Designing a nanobody against NapD

The target is the chaperone NapD from Alphaproteobacteria: MSISGLVVHARPEHVAAVRERLLALEGVEIHGVSDAGKLVVTVDVENDHIAADTLIEMQKQEGVLSASLIYNHFEKSDEENLIEKEQVR

The starting binder is a 120-residue nanobody: QVKLQQSGGGLVQPGGSLRLSCAASESFFFPISEGWYRQAPGNQRELVATIIFGRRINYADSVKGRFTISRDNAKNTVYLQMNNLEPGDTAVYYCNLRALDSDLEPLEYWGQGTQVTVSS

Predicted starting complex, target first:
């Protein structure tokens, strides 16, 4: 399980569209939007691979100027821990 | 601007319980994490328990099953219930709040610290 917090910066004229596109991504919630076009976003997903893919996809969205990680926390299930230990490459 | 006022703590025998409180003077920002750290003499400050984005709770392995973090939103207060205390829990406990201000700039506040002593 992984939860990350980000500030996503979009051009003010693109904020509504960016918000809509970000909400379509897995595990994404938006907690606030500033007048300067900054969105407070959390990504709450099953593992770090999904979290990383989601963060990469956010940066690709049209109108996104930047995405800055402000906090990250993860914990692994017993099953995920066993799989990752076996797949260390 | 924001003040974290701690209360609770003190001296307790092994196996005993204490409840720590941390009251914030305001709640104007987007909270990132809020919780408790501790520091024993000669050691680095270590995480004890946090509530992350008001959703996830993280505990240090050493306190899982014995400590419980909770929040009273009406009082803007975070609690740490500490059960089955051990001498190794002896430390100064600090509450911590990480948040964003209205301009989404990071802020961090610490409480003044509360001594917890577990003495056999």
């Amino acid at each position: 399980m992984s939860i990350s917090g980000l500030v996503v910066h979009a051009r003010p004229e693109h904020v509504a569209a960016v918000r809509e596109r970000l909400l379509a991504l897995e595990g994404v919630e938006i907690h606030g939007v500033s007048d300067a076009g900054k969105l407070v976003v959390t990504v709450d997903v099953e593992n770090d691979h999904i979290a990383a893919d989601t963060l990469i996809e956010m940066q690709k969205q049209e109108g996104v100027l930047s995405a800055s990680l402000i906090y990250n926390h993860f914990e692994k299930s017993d099953e995920e821990n066993l799989i990752e230990k076996e797949q260390v490459r | 601007q924001v003040k974290l006022q701690q209360s609770g703590g003190g001296l307790v025998q092994p196996g005993g319980s204490l409840r720590l409180s941390c009251a914030a003077s305001e709640s104007f920002f987007f909270p990132i994490s809020e919780g408790w750290y501790r520091q024993a003499p000669g050691n680095q400050r270590e995480l004890v328990a946090t509530i992350i984005f008001g959703r996830r709770i993280n505990y240090a392995d050493s306190v899982k099953g014995r400590f419980t973090i909770s929040r009273d939103n009406a009082k803007n207060t975070v609690y740490l219930q500490m059960n089955n205390l051990e001498p190794g829990d002896t430390a100064v406990y600090y509450c911590n709040l990480r948040a964003l201000d209205s301009d989404l700039e990071p802020l961090e506040y610490w409480g003044q610290g509360t001594q917890v002593t577990v003495s056999s």

The site lies across NapD's beta strands. It offers hydrophobic side chains at Ile3, Val7, Val40 and Ile70, the ring of Tyr71, and charges at Glu29, Lys38, Asp44 and Glu75. At the start, the nanobody's CDR1 touches Val40 and Tyr71, CDR2 covers Ile3 and pairs with Glu29 and Asp44, and CDR3 reaches Val7, Val40 and Ile70. Numbering is sequential along each chain rather than by an antibody scheme.

Every structure and outcome here is computed, and none is measured. Each round modifies the reference, meaning the best design so far, and is judged against it.

Round 1 changes phenylalanine 53 to tryptophan and arginine 56 to leucine, both in CDR2. The pair is predicted to be deleterious. Phe53 lies against NapD's Ile3, Gly5, Thr42 and Tyr71, while Arg56 forms a salt bridge with its Asp44. The variant cannot be placed reliably, so crowding by the larger ring and loss of the charge are only possible explanations. The starting design stays.

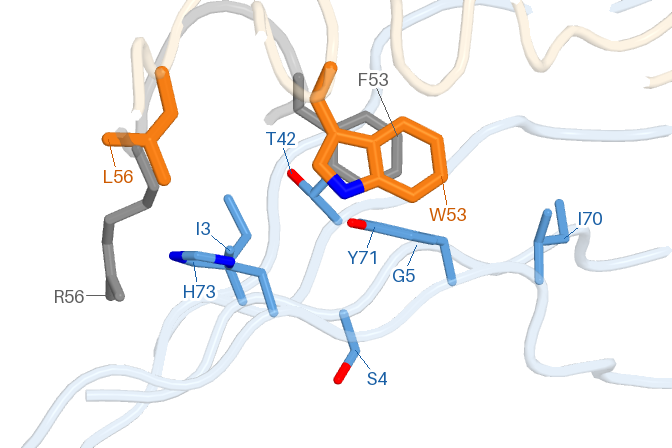
Phenylalanine 53 to tryptophan and arginine 56 to leucine near NapD's Ile3, Thr42 and Tyr71, with old side chains gray, new ones orange and target residues blue. Each close-up shows one of several predicted models, with close polar atoms joined by dashes; a bond that most other predictions lack is treated as absent in the text.

Round 2 takes isoleucine 32 to phenylalanine in CDR1 and phenylalanine 53 to threonine in CDR2. This outperforms the start in silico and becomes the reference. Ile32 reaches only NapD's Tyr71, whereas Phe32 spreads over Ile3, Ser4, Gly5, Tyr71 and Asn72. Thr53 just grazes the target's Ile3 and Thr42, and the binder shifts. In effect, a ring from CDR1 takes over much of the ground that CDR2 vacates. Glycine has no side chain, so Gly5 plausibly leaves room for a flat ring against the strand.

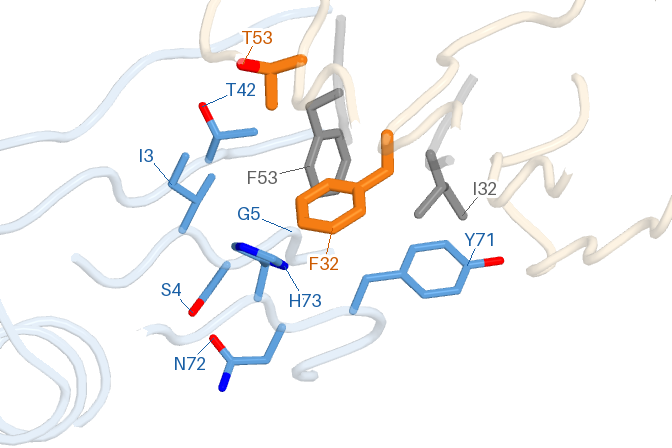
Isoleucine 32 to phenylalanine and phenylalanine 53 to threonine, with NapD's Ile3, Gly5, Thr42 and Tyr71.

In round 3, CDR2 receives threonine 53 to isoleucine and arginine 55 to tyrosine. The result is computed to be unfavorable and is set aside. Ile53 does meet NapD's His31 and Thr42, but Tyr55 finds no lasting partner where Arg55 pairs with the target's Glu29. The binder also moves, taking Phe32 off NapD's Ile3. The added packing may not repay these losses.

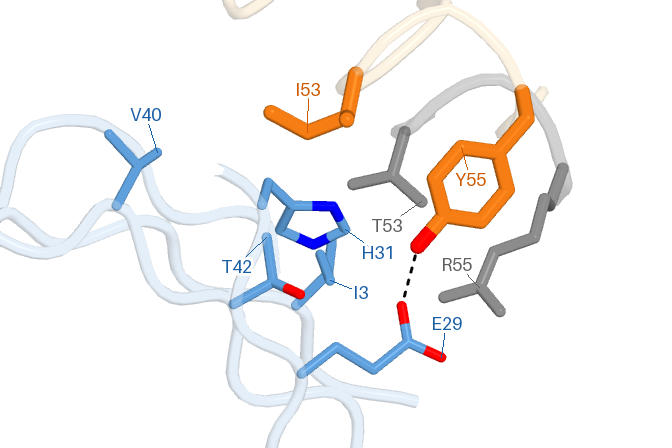
Threonine 53 to isoleucine and arginine 55 to tyrosine, with NapD's Glu29, His31 and Thr42.

Round 4 combines phenylalanine 29 to tyrosine in CDR1 with arginine 56 to isoleucine and asparagine 58 to lysine in CDR2. The set is predicted to be beneficial, and all three are kept. Lys58 turns a hydrogen bond with NapD's Glu75 into a salt bridge and also lies along Met1. Ile56 gives up the bridge to the target's Asp44 but retains Ile3, a natural partner for a branched hydrophobic side chain. Tyr29 only brushes the Val40 region that Phe29 rests on. The new charge pair is an attractive explanation, though it is not tested alone.

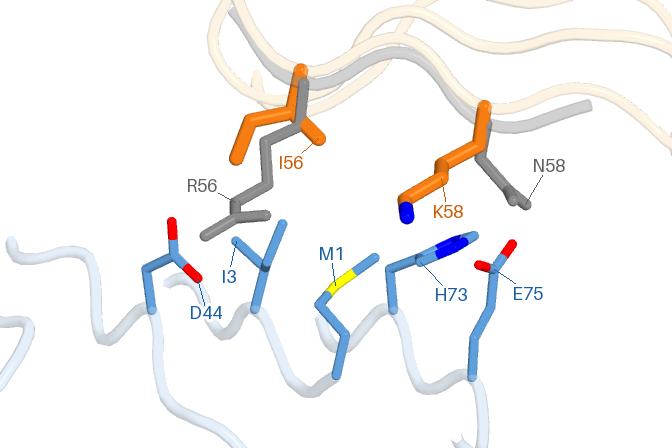
Asparagine 58 to lysine and arginine 56 to isoleucine, with NapD's Met1, Ile3, Asp44 and Glu75.

Round 5 brings proline 31 to threonine in CDR1 and arginine 55 to lysine in CDR2. By the model, this variant is more likely to bind, and it takes over as the reference. Neither residue at 31 holds a steady contact. Lys55 keeps the bridge to NapD's Glu29 but drops one that Arg55 has formed with Asp44. Meanwhile, Phe32 slides toward the target's Thr42 and Ile70. Removing proline may let CDR1 settle differently, but the contacts do not clearly explain the gain.

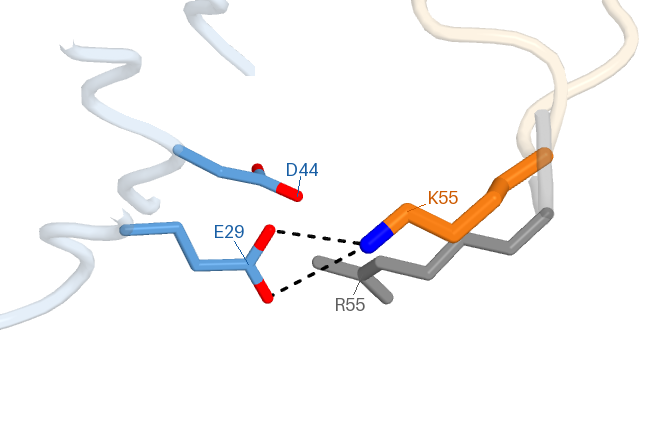
Arginine 55 to lysine, with NapD's Glu29 and Asp44.

Round 6 pairs tyrosine 29 to tryptophan in CDR1 with leucine 104 to tyrosine in CDR3. It underperforms by a wide margin in silico and is dropped. Tyr104 keeps leucine's contacts with NapD's Lys38 and Val40, adds Val7 and Ser34, and hydrogen bonds to the Val33 backbone. However, Trp29 loses the target's Val40, and the binder's Phe30 leaves Thr42. The gains in CDR3 may come at the expense of CDR1's fit.

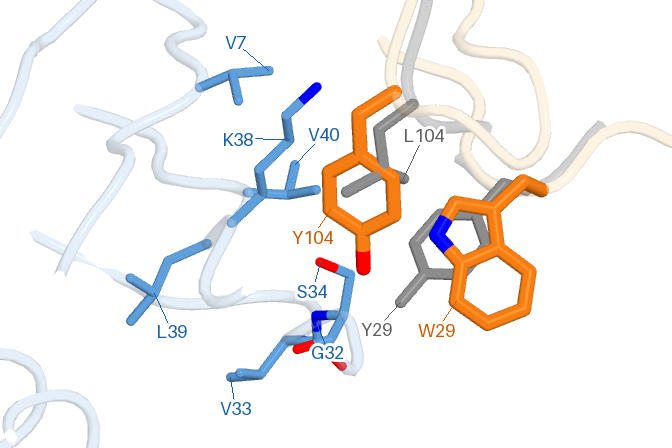
Leucine 104 to tyrosine and tyrosine 29 to tryptophan, with NapD's Val7, Val33, Lys38 and Val40.

Round 7 makes two reversions, phenylalanine 32 to isoleucine in CDR1 and lysine 58 to asparagine in CDR2. They are predicted to be strongly deleterious and are not kept. Gone are the ring over NapD's Gly5 and Tyr71 and the charge facing Glu75, and no dependable pose remains. The start also has Ile32 and Asn58, but there Phe53 covers Gly5. Now neither position supplies a ring, which may explain the result.

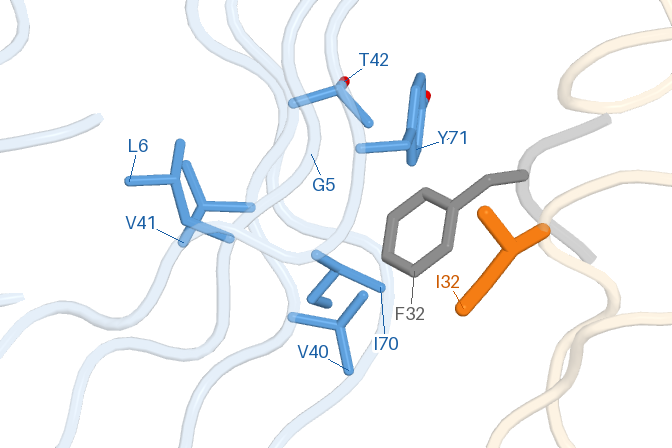
Phenylalanine 32 to isoleucine, with NapD's Gly5, Thr42, Ile70 and Tyr71.

Round 8 introduces phenylalanine 30 to arginine in CDR1, plus leucine 100 to methionine and proline 106 to tryptophan in CDR3. The combination is computed to be highly unfavorable, leaving the reference unchanged. Phe30 covers NapD's His31, Val40 and Thr42, Leu100 meets Val7 and Val40, and Pro106 rests on Ile70. The variant's position is uncertain. A charge beside the target's Val40 could be costly, as could bulk in place of proline.

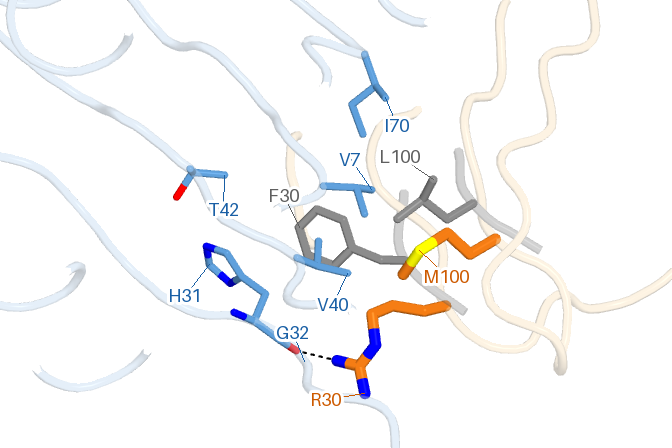
Phenylalanine 30 to arginine and leucine 100 to methionine, with NapD's Val7, His31, Val40 and Thr42.

In round 9, the substitutions are phenylalanine 32 to glycine in CDR1 and, in CDR3, arginine 98 to leucine and leucine 104 to methionine. The model finds this design much less likely to bind, and it is discarded. Glycine removes the central ring altogether, and leucine cannot reproduce Arg98's side-chain hydrogen bond to the backbone of NapD's Ile70. With no convincing complex, the effect of replacing Leu104 beside the target's Lys38 and Val40 cannot be read.

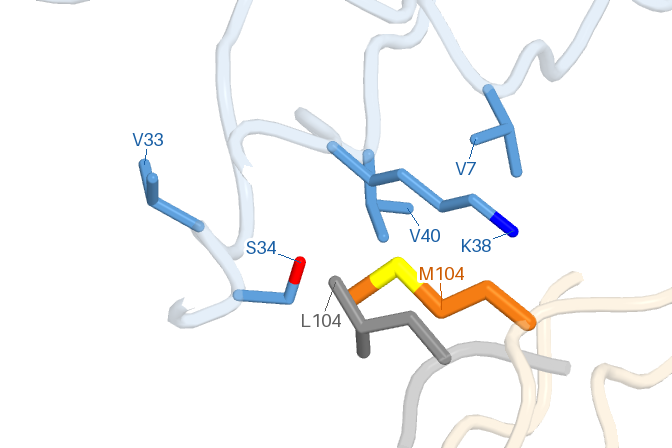
Leucine 104 to methionine, with NapD's Val7, Lys38 and Val40.

Round 10 changes phenylalanine 30 to serine in CDR1 and arginine 98 to lysine in CDR3. The pair is predicted to be markedly deleterious, so the reference holds. Ser30 loses the hold on NapD's His31, Val40 and Thr42, presumably being too short. Lys98 still touches the target's Tyr71 but misses the Ile70 backbone, so keeping the charge does not preserve that bond. The binder shifts, and its Lys55 parts from NapD's Glu29.

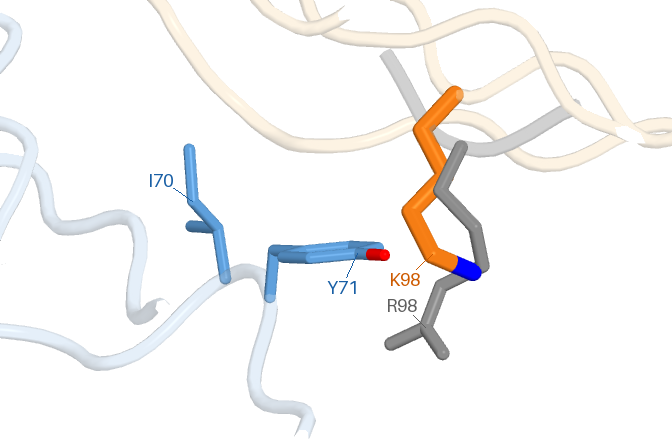
Arginine 98 to lysine, with NapD's Ile70 and Tyr71.

Round 11 applies phenylalanine 30 to serine and phenylalanine 32 to tyrosine in CDR1, with leucine 104 to tryptophan in CDR3. It underperforms heavily in silico and goes no further. All three original side chains pack against the target, with Phe30 and Leu104 sharing NapD's Val40. Shrinking one while enlarging the other may spoil that fit, but the predicted arrangement is too uncertain to tell.

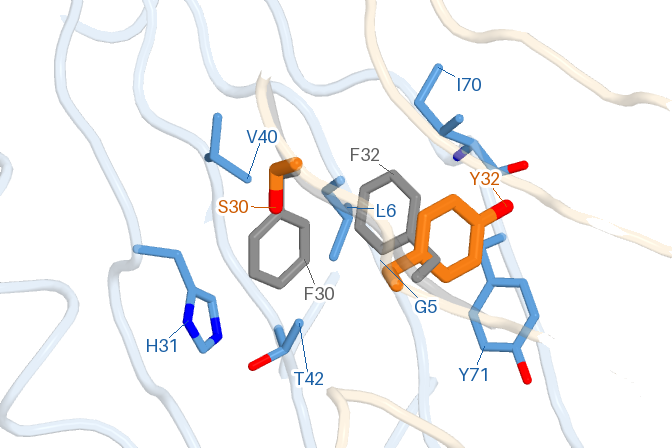
Phenylalanine 32 to tyrosine and phenylalanine 30 to serine, with the variant laid onto the earlier pose near NapD's Gly5, His31, Val40 and Tyr71.

Round 12 joins phenylalanine 32 to isoleucine in CDR1 with arginine 98 to alanine and proline 106 to glutamate in CDR3. This is computed to be very unfavorable and is not adopted. All three original residues touch NapD's Ile70, and Phe32 and Arg98 also meet Tyr71. Two smaller side chains and an acid would seem poor partners for that greasy patch, and the model settles on no trustworthy pose.

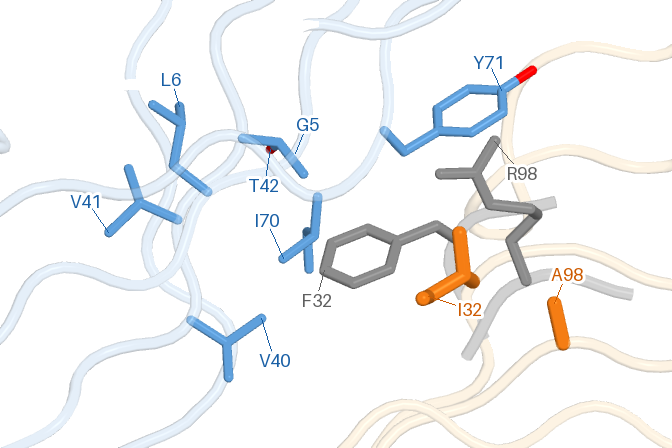
Phenylalanine 32 to isoleucine and arginine 98 to alanine, with NapD's Gly5, Ile70 and Tyr71.

Round 13 tests phenylalanine 32 to tyrosine in CDR1 and arginine 98 to aspartate in CDR3. By the model, the variant is less likely to bind, and the reference stays. Tyr32 preserves the ring's contacts, adds NapD's Val40 and hydrogen bonds to the Leu6 backbone. Asp98 touches the target's Tyr71 but loses the bond to Ile70, and the binder's Phe30 leaves Thr42. The setback is smaller than in the other rounds so far that replace Arg98, perhaps because both CDR1 phenylalanine positions remain aromatic.

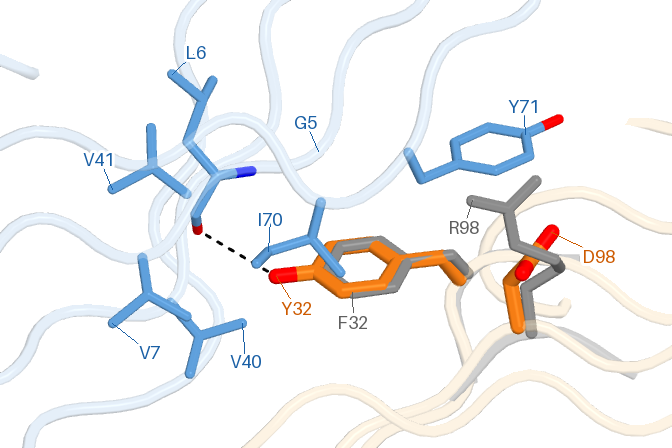
Phenylalanine 32 to tyrosine and arginine 98 to aspartate, with NapD's Gly5, Leu6, Ile70 and Tyr71.

Round 14 stays within CDR1, with phenylalanine 30 to alanine, phenylalanine 32 to isoleucine and serine 33 to valine. The set is predicted to be severely deleterious and is left behind. It removes rings that together span NapD from His31 to Tyr71, and alters Ser33, which also touches Tyr71. The variant has no well-defined placement, consistent with aliphatic side chains covering this surface poorly.

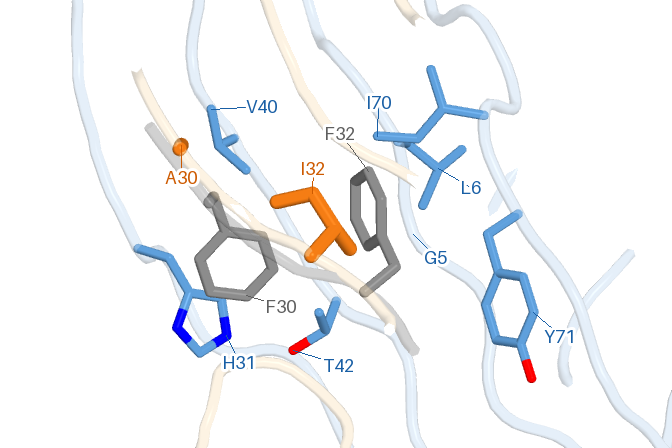
Phenylalanine 32 to isoleucine and phenylalanine 30 to alanine, with NapD's Gly5, His31, Val40 and Tyr71.

Round 15 makes tyrosine 29 to phenylalanine in CDR1 and glycine 54 to serine in CDR2. The design outperforms the reference in silico and replaces it. Phe29 keeps NapD's Val40 and adds Gly32, where a ring without a hydroxyl may sit more comfortably. The binder's Phe32 returns to the target's Ile3, Ser4 and Asn72, leaving Thr42 and Ile70. Position 54 has no persistent contact before or after, although serine could contribute by restraining the loop.

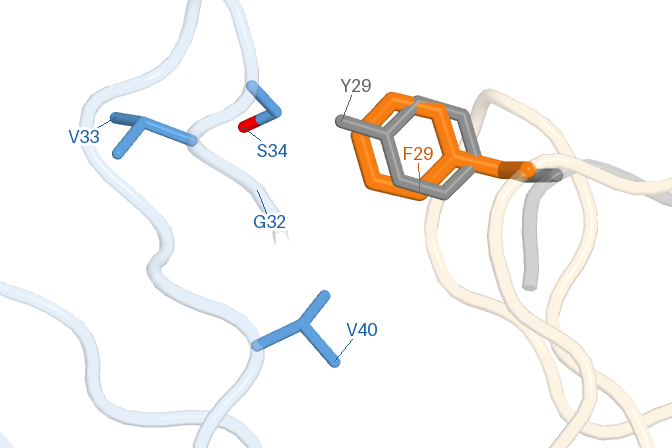
Tyrosine 29 to phenylalanine, with NapD's Gly32, Val33 and Val40.

Round 16 alters CDR3 through leucine 100 to proline, leucine 104 to aspartate and leucine 107 to phenylalanine. These are computed to be strongly unfavorable, and none is retained. Pro100 keeps NapD's Val40 and adds Val7, but Asp104 abandons leucine's patch of Val7, Ser34, Lys38 and Val40, forming no salt bridge despite the lysine. Phe107 loses the backbone hydrogen bond to the target's Tyr71, and the pose moves. Position 104 appears to need hydrophobic packing more than a complementary charge.

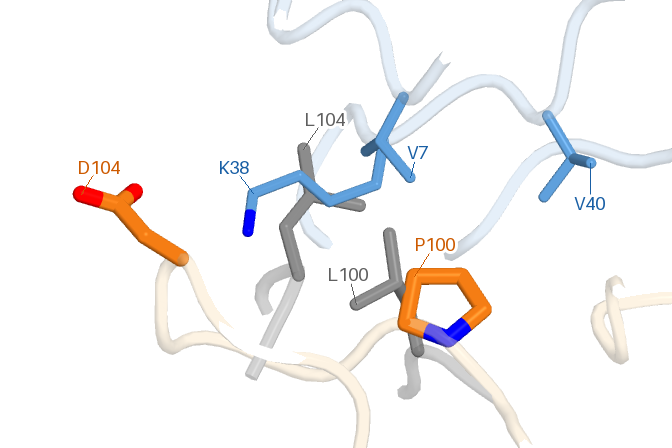
Leucine 100 to proline and leucine 104 to aspartate, with the old binder laid onto the new pose beside NapD's Val7, Lys38 and Val40.

Round 17 combines phenylalanine 32 to isoleucine in CDR1 with arginine 98 to histidine in CDR3. The model rates it far less likely to bind, so the reference stands. Phe32 extends over NapD's Ile3 to Gly5 and Tyr71 to His73, while Ile32 reaches only Ile70 and Tyr71. The binder shifts and its Phe29 comes off the target. His98 still meets Tyr71, so the visible damage points mainly to the missing phenyl ring.

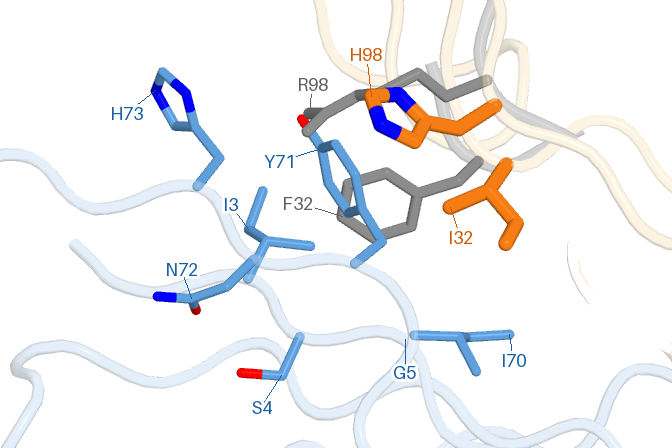
Phenylalanine 32 to isoleucine and arginine 98 to histidine, with NapD's Ile3, Gly5, Ile70 and Tyr71.

Round 18 changes arginine 98 to phenylalanine and proline 106 to methionine, both in CDR3. It underperforms sharply in silico and is dropped. Phe98 keeps NapD's Tyr71, and Met106 adds that residue to proline's contact with Ile70, so the local contacts do not explain the loss. The effect may be indirect, since the binder's Phe32 withdraws from the target's Ile3, Ser4 and Asn72.

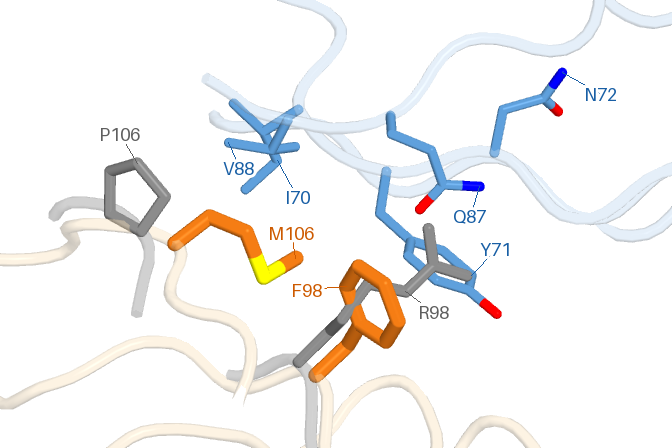
Proline 106 to methionine and arginine 98 to phenylalanine, with NapD's Ile70, Tyr71 and Asn72.

Round 19 pairs threonine 53 to glutamine in CDR2 with leucine 104 to glycine in CDR3. The pair is predicted to be strongly deleterious and is not carried forward. Gln53 keeps NapD's Thr42 and adds Ile3, but Gly104 only skims Val7 and Ile70, giving up leucine's grip on Ser34, Lys38 and Val40. The binder's Lys58 also loses its packing against the target's Glu75. Uncovering the hydrophobic patch is the likelier cost.

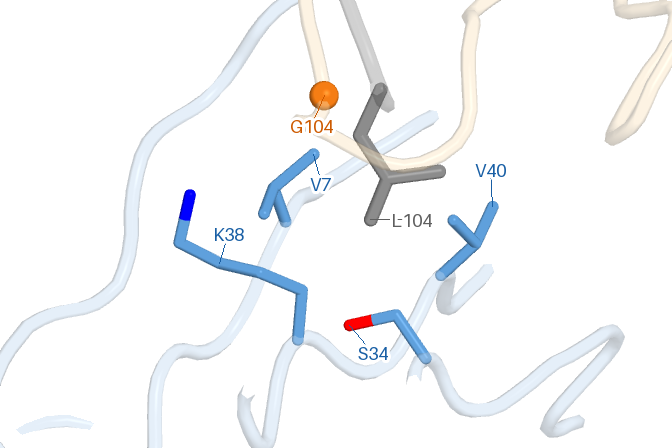
Leucine 104 to glycine, with NapD's Val7, Ser34, Lys38 and Val40.

The best design is the reference from round 15, which far outperforms the start in silico and has a confidently predicted interface. It carries Thr31, Phe32, Thr53, Ser54, Lys55, Ile56 and Lys58 as its changes.

Its sequence is: QVKLQQSGGGLVQPGGSLRLSCAASESFFFTFSEGWYRQAPGNQRELVATIITSKIIKYADSVKGRFTISRDNAKNTVYLQMNNLEPGDTAVYYCNLRALDSDLEPLEYWGQGTQVTVSS

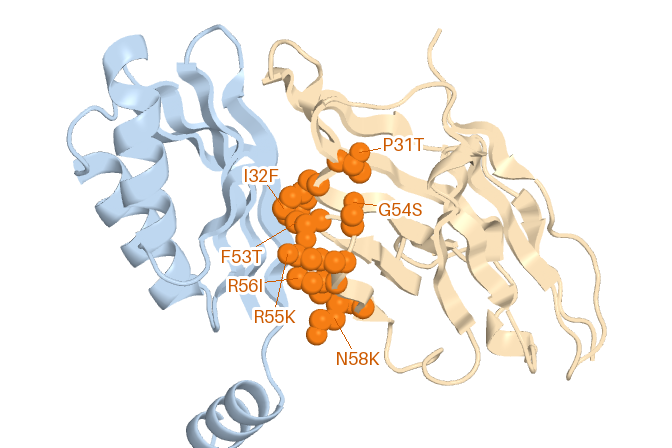
The final complex, with NapD pale blue, the nanobody pale orange and side chains that differ from the start as orange spheres.

The predictions favor an aromatic CDR1 lying across NapD's strands, with phenylalanine at binder position 32 over the target's Gly5 and Tyr71, and at 29 and 30 around Val40. In CDR2 they favor a small threonine at 53 alongside that Phe32, isoleucine at 56 against NapD's Ile3, and lysines at 55 and 58 facing its Glu29 and Glu75. CDR3 fares best as it began, with Leu100 and Leu104 on the target's Val40 patch, Arg98 on Tyr71, Pro106 on Ile70, and backbone hydrogen bonds from Ala99 and Leu107 to Tyr71.

The predictions disfavor removing the CDR1 rings, replacing Arg98 or Pro106, and putting a charged, tiny or bulky aromatic residue at 104. Extra contacts at one position often come with losses elsewhere. Because every round changes several residues together, these preferences are inferences from combinations.